# Fitting a helical minibinder to thymidylate kinase

The site considered here on Prochlorococcus thymidylate kinase is mostly helical, and it mixes leucines, isoleucines and alanines with polar and charged residues. Covering such a surface poses a problem of both shape and chemistry: nonpolar side chains must meet without crowding, while any polar group cut off from water needs a new partner.

Target sequence: MRGKFIVIEGIDGCGKTTQIDEISKWIPTSGLLRGKQKLVKTREPGGSLLGKKIRNLILDNHKDNKPSSLAELLLYSADRAEHISKTISPALENQDWVLSDRFCDSTLAYQGYGRNINLEIIKNIESIVCQGESPDLTIFLEISAEESVLRREKFIPDRMESEGIKFLEKVNEGFKLIAKEKNWTTISALQDINTITNEIKETLLKKFSRVNND

Starting binder sequence: NEALIRLLRLARDILEEKLEQARAEGSDEEEINALEEALRQAAVLIRAFENNDDDAPDAFVDFFRALRRV

All structures and binding effects described here were computed, not measured.

The 70-residue binder met the target mainly through helices 1 and 3. Helix 1 lay against target residues including L74, A78, I125 and I128, while helix 3 covered the area around target L50, L57, A71 and L75. Each round mutated the best design so far, and only improvements were carried forward.

## Round 1: F64Y

Binder F64, on helix 3, rested against target L57, P67, A71 and L75. In simulations of the complex, the F64Y variant was predicted to bind more favorably than the starting design, and it became the best design so far.

Tyrosine preserved those contacts and added a hydrogen bond to target N61, while binder D58 gained a salt bridge with target K53. The hydroxyl probably helped by reaching a polar partner without sacrificing the ring's fit.

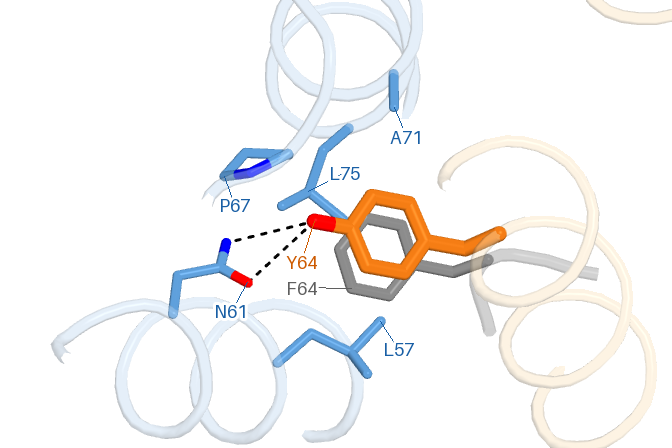
F64Y beside target L57, N61, P67, A71 and L75, with the old side chain gray, the new one orange and target residues blue. These views use one predicted model apiece and draw its polar contacts as dashes; the text counts only contacts that most of the models share.

## Round 2: F49G

Binder F49, on helix 2, only grazed target L50. In the model, F49G probably impaired binding, and it was discarded.

Glycine made no lasting target contact, and binder Y64 lost its hydrogen bond to target N61 and its contact with A71. The phenylalanine may have braced the binder's helices, a job for which small, flexible glycine is poorly suited.

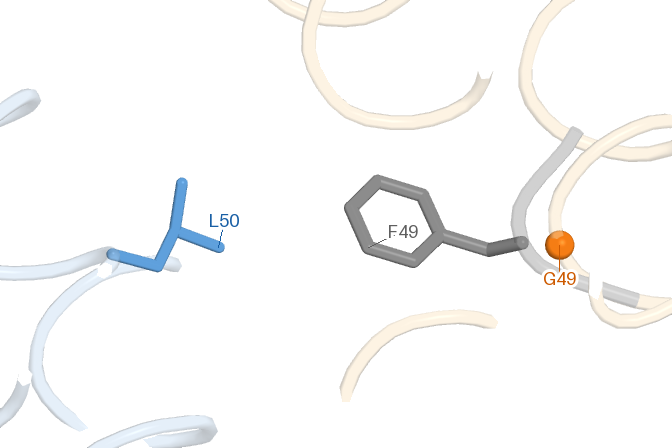
F49G beside target L50.

## Round 3: L4R and P57Y

Binder L4, on helix 1, touched target A78, and binder P57, on helix 3, touched target K53. With L4R and P57Y, recognition of the target was predicted to deteriorate sharply, and neither was kept.

The complex could not be modelled reliably. A charge beside nonpolar surface or a bulky ring replacing proline could each have been responsible.

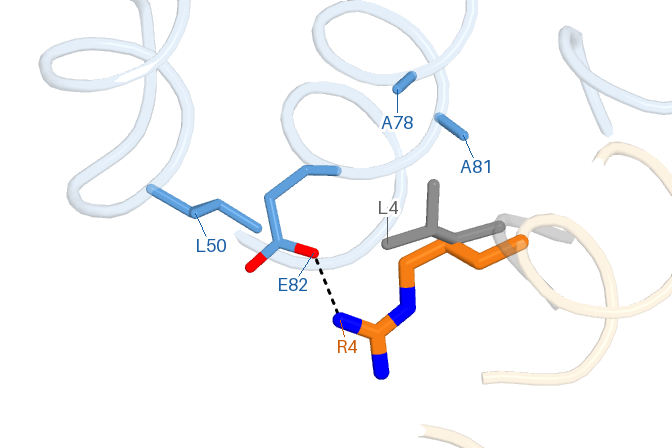
L4R among target L50, A78, A81 and E82.

## Round 4: R6W and F60M

On binder helix 1, R6 leaned on target I128; on helix 3, F60 nestled among target L50, I54, L75 and A78. In simulations, the R6W and F60M variant was computed to bind far less favorably than the best design so far and was dropped.

No trustworthy binding arrangement emerged. Flexible methionine may have been a poor substitute for a broad ring, though the bulky tryptophan could also have interfered.

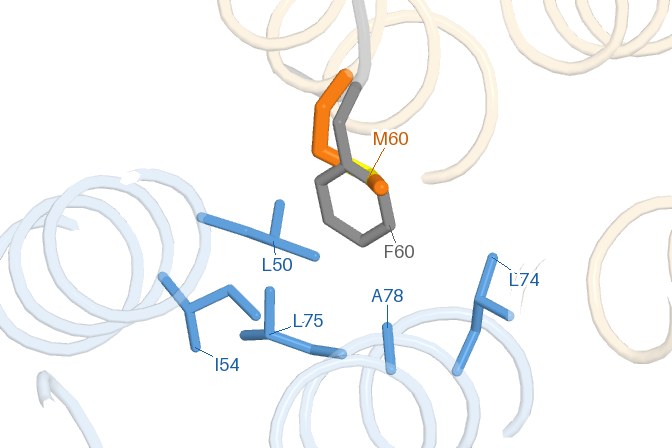
F60M, with the variant laid onto the earlier design's pose, near target L50, I54, L74, L75 and A78.

## Round 5: L4I and L67V

Binder L4 contacted target A78, while binder L67, late in helix 3, contacted target L70, A71 and L74. Together, L4I and L67V were predicted to improve binding, and both were carried forward.

The isoleucine held target A78 and reached E82; the smaller valine held target L70 and A71. Binder F60 now met target L74, although helix 1 lost some contacts. These nonpolar replacements may have let the helices settle differently, but neither was tested alone.

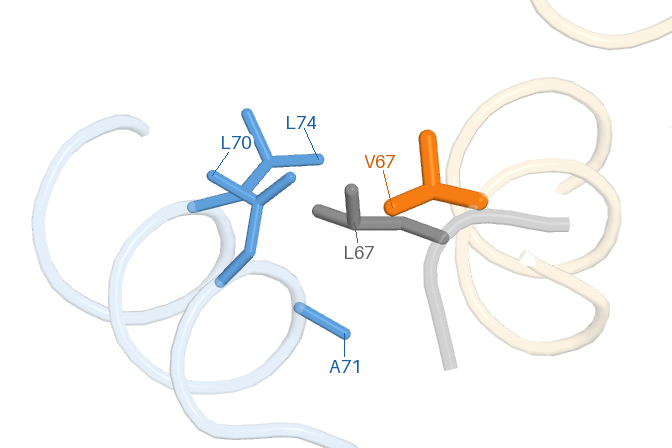
L67V beside target L70, A71 and L74.

## Round 6: K18I

Binder K18, on helix 1, made only glancing contact with target L70. With K18I, recognition was expected to deteriorate greatly, so lysine stayed.

Isoleucine engaged target L70 no better, and binder I14 lost its contact with that residue. The contacts hardly explained so large an effect; the lysine's charge or its ease of hydration may have mattered.

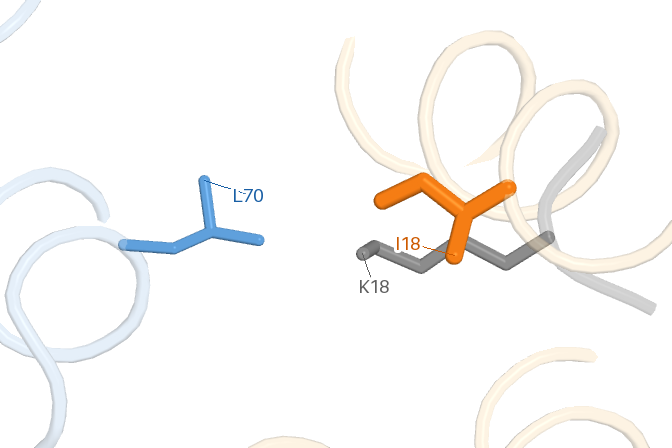
K18I beside target L70.

## Round 7: R68Y

Binder R68, near the end of helix 3, hydrogen-bonded to target N61 and the backbone of N65. In simulations, the R68Y variant was predicted to bind about as favorably as the best design so far, and it was not adopted.

Tyrosine kept the bond to target N65, lay along N65, K66 and P67, and formed a backbone-to-backbone hydrogen bond with target S68. Losing the bond to target N61 may have offset these gains.

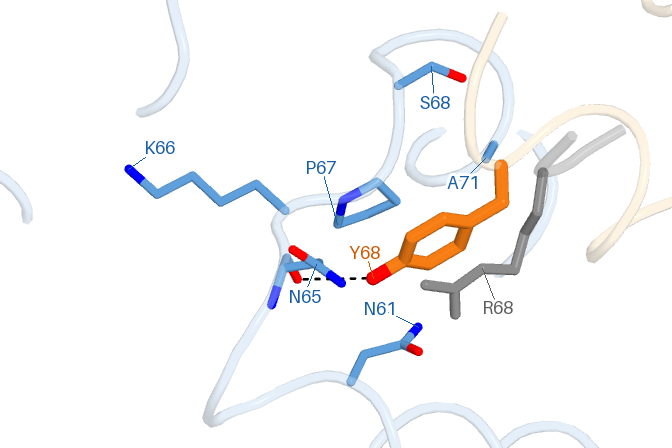
R68Y near target N61, N65, K66, P67, S68 and A71.

## Round 8: P57W and Y64L

Binder P57 touched target L50 and K53, while binder Y64 contacted target L57, A71 and L75 and hydrogen-bonded to N61. The combination of P57W and Y64L was predicted to impair binding severely and was rejected.

The variant had no dependable placement on the target. Leucine could supply neither tyrosine's flat ring nor its hydroxyl, and tryptophan may have been too large for the proline's position.

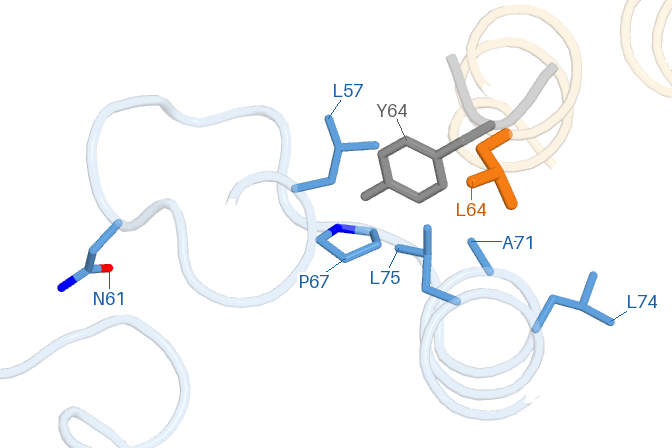
Y64L among target L57, N61, P67, A71, L74 and L75.

## Round 9: A3S and L7W

On binder helix 1, A3 touched target Q131, and L7 sat against target S77, A78 and V129. With A3S and L7W, predicted recognition deteriorated steeply, and both were discarded.

The modelled complex was too uncertain to interpret. Tryptophan plausibly overfilled the space that leucine had occupied, although a cost from the more polar serine could not be excluded.

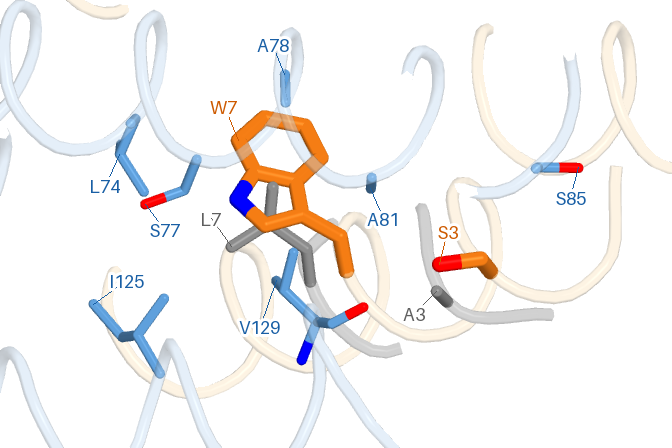
L7W and A3S with target L74, S77, A78, A81, S85, I125 and V129.

## Round 10: Y64I

Binder Y64 still lay against target L57, A71 and L75 and hydrogen-bonded to N61. In simulations, the Y64I variant was computed to bind far less favorably than the best design so far, so tyrosine remained.

No reliable complex was obtained. This single mutation suggested that hydrophobicity alone was insufficient here, probably because short, branched isoleucine lacked tyrosine's reach, flat face and hydroxyl.

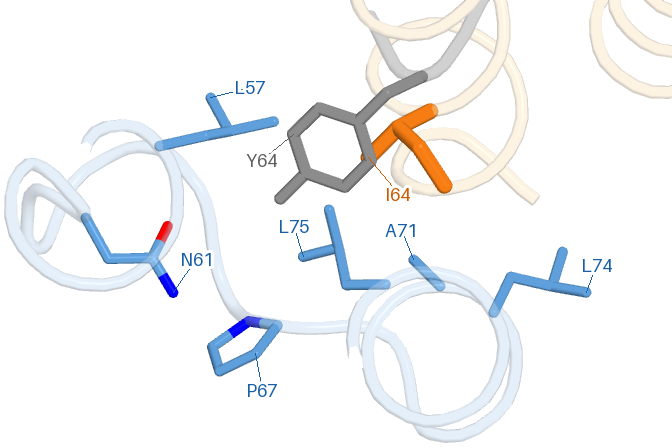
Y64I among target L57, N61, P67, A71, L74 and L75.

## Round 11: L10Y and R65F

Binder L10, on helix 1, brushed target I125 and I128, and binder R65, on helix 3, scarcely reached target L57. The L10Y and R65F pair probably improved binding, according to the prediction, and both were retained.

Tyrosine settled against target N124, I125 and I128 and hydrogen-bonded to N124, while phenylalanine covered target L57. Turning marginal contacts into substantial ones likely helped, though each ring's share was unresolved.

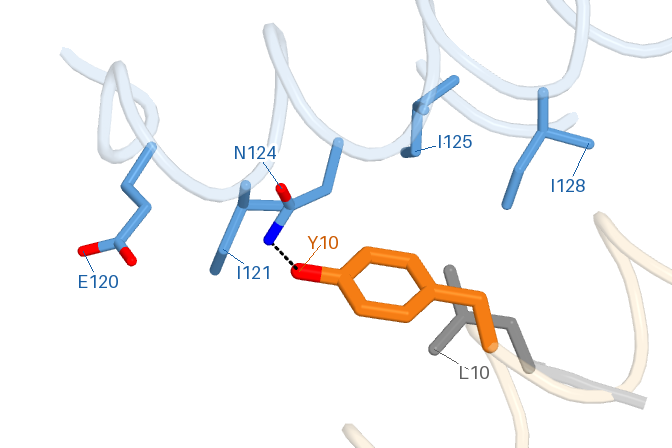
L10Y near target E120, I121, N124, I125 and I128.

## Round 12: A11T and R68S

Binder A11, on helix 1, touched target L74; binder R68 touched target P67 and hydrogen-bonded to the backbone of N65. With A11T and R68S, recognition was predicted to improve, and this variant became the best design so far.

Threonine only skimmed target L74. Serine stayed against target P67 and hydrogen-bonded to the backbone of the target's own S68. Elsewhere, binder I4 reached target L50 and binder F60 regained target L74. A short polar side chain may have suited the target loop, but either mutation could have driven the gain.

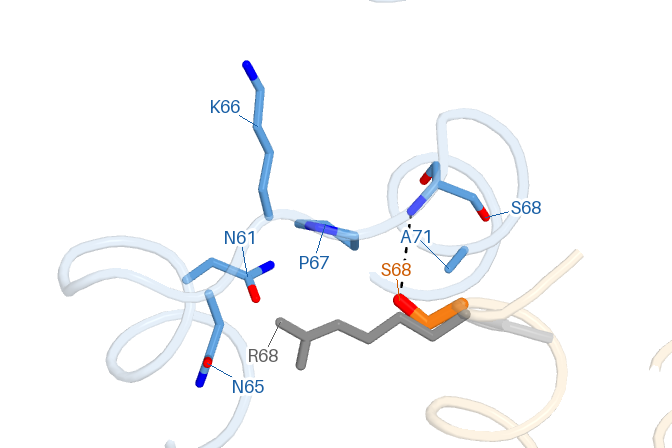
R68S near target N61, N65, K66, P67, S68 and A71.

## Round 13: F49Y and D58A

Binder F49 rested on target L50, and D58, on binder helix 3, formed a salt bridge with target K53. In simulations, the F49Y and D58A variant was predicted to bind much less favorably than the best design so far and was set aside.

Tyrosine made only faint contact with target L50, alanine had no steady partner, and binder I4 lost target L50 and A78. Removing the charge pair was a plausible cause, as was adding a hydroxyl to nonpolar surroundings.

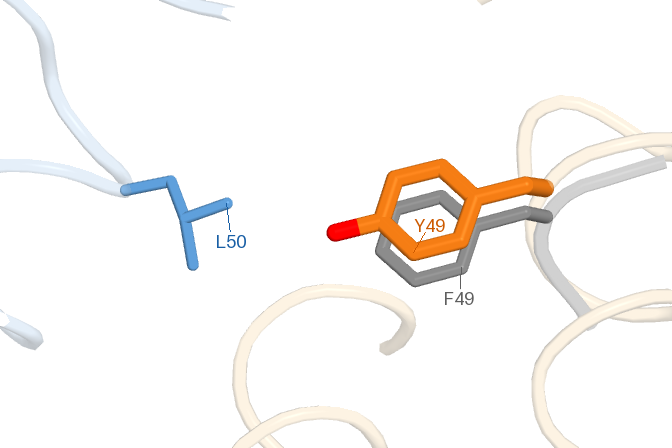
F49Y beside target L50.

## Round 14: F60M and Y64F

Binder F60 contacted target L50, I54, L74 and A78; binder Y64 contacted target L57, P67, A71 and L75 and hydrogen-bonded to N61. Combining F60M with Y64F was predicted to impair binding greatly, and neither was kept.

Methionine traded the ring's contacts for target L75 alone. The new phenylalanine preserved tyrosine's nonpolar contacts but lost the hydrogen bond. Both losses probably mattered, the latter in keeping with round 1.

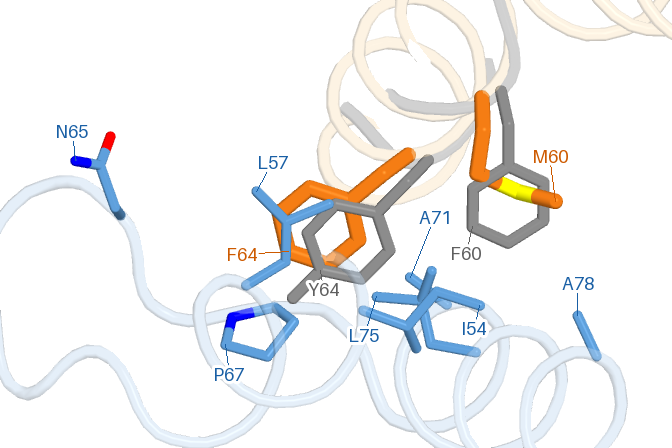
Y64F and F60M with target I54, L57, N65, P67, A71, L75 and A78.

## Round 15: L15W

Binder L15, on helix 1, lay against target L70. With L15W, recognition was expected to deteriorate, so leucine stayed.

Tryptophan reached both target L70 and L74, but binder I4 and F49 lost target L50, and binder P57 lost target L49. The larger ring may have gained local contact by tilting the binder away elsewhere.

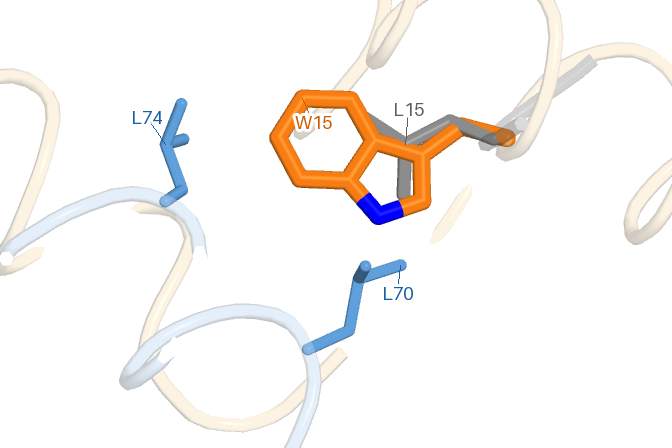
L15W beside target L70 and L74.

## Round 16: Y10L and F60M

Binder Y10 covered target N124, I125 and I128 and hydrogen-bonded to N124, while binder F60 met target L50, I54, L74 and A78. In simulations, the Y10L and F60M variant was computed to bind far less favorably than the best design so far and was rejected.

Its position on the target remained uncertain. Removing a well-seated ring from each main contact helix probably undermined the fit. Every variant containing F60M had fared badly, but always alongside another mutation.

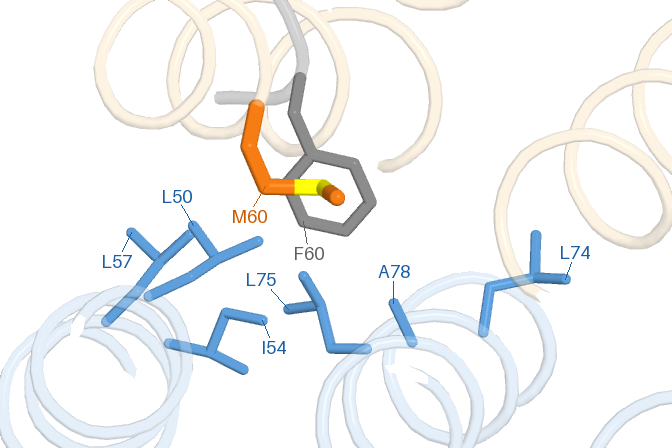
F60M among target L50, I54, L57, L74, L75 and A78.

## Round 17: R6H and F65R

Binder R6 touched target I128, and binder F65 covered target L57. The R6H and F65R pair probably impaired binding in the model and was dropped.

Histidine maintained contact with target I128, whereas the restored arginine found no stable partner. Losing the ring against target L57 was the more visible explanation, although histidine could have contributed.

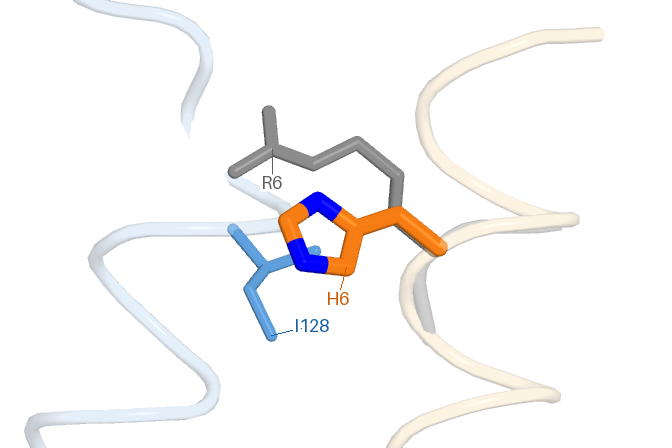
R6H beside target I128.

## Round 18: R9K and A42G

Neither R9, on binder helix 1, nor A42, on helix 2, contacted the target consistently. With R9K and A42G, recognition was predicted to continue essentially unaltered, and the pair was not adopted.

The new residues also lacked steady target contacts, which likely explained the neutral result.

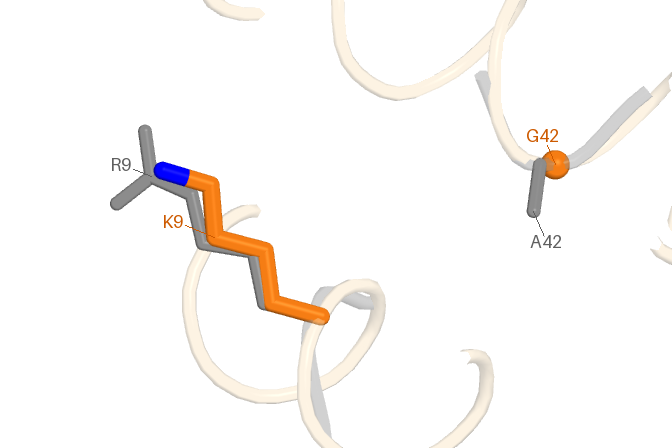
R9K and A42G, with no target residue near enough to be drawn.

## The resulting design

The best design overall came from round 12 and carried L4I, L10Y, A11T, F64Y, R65F, L67V and R68S. It was predicted to bind far more favorably than the starting design, with a confidently modelled interface.

Final binder sequence: NEAIIRLLRYTRDILEEKLEQARAEGSDEEEINALEEALRQAAVLIRAFENNDDDAPDAFVDFYFAVSRV

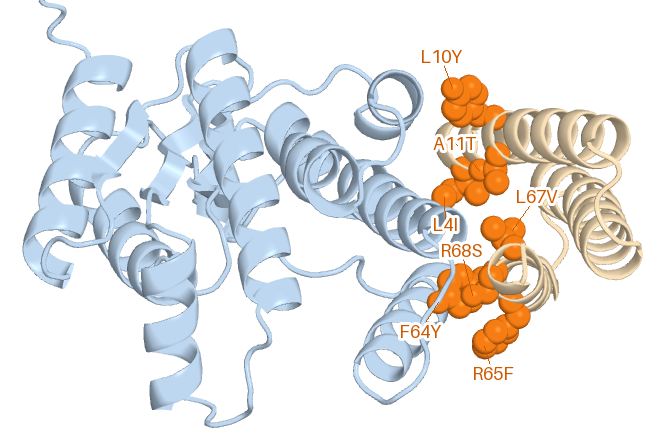
The whole final complex, with the target pale blue, the binder pale orange and side chains that differ from the start as orange spheres.

## What the predictions favored

The predictions favored a nonpolar interface carried by binder helices 1 and 3, with aromatic rings at key positions. The clearest preference was tyrosine at binder position 64, combining nonpolar contact with a hydrogen bond to target N61. Paired mutations supported binder Y10 against target N124, I125 and I128, binder F60 among target L50, I54, L74 and A78, and binder F65 over target L57.

Around these rings, the favored binder had moderately sized aliphatic residues at I4, L7, L15 and V67, phenylalanine at 49, an acidic D58 facing target K53, and a small polar S68 beside the target loop.

The clearest changes to avoid were an aliphatic residue at binder position 64, glycine at 49, isoleucine at 18 and tryptophan at 15. Paired mutations also argued against large rings at 7 and 57, arginine at 4 and methionine at 60. New aromatic rings accompanied a predicted gain where they firmed up marginal contacts, but not where a nonaromatic side chain already fitted closely.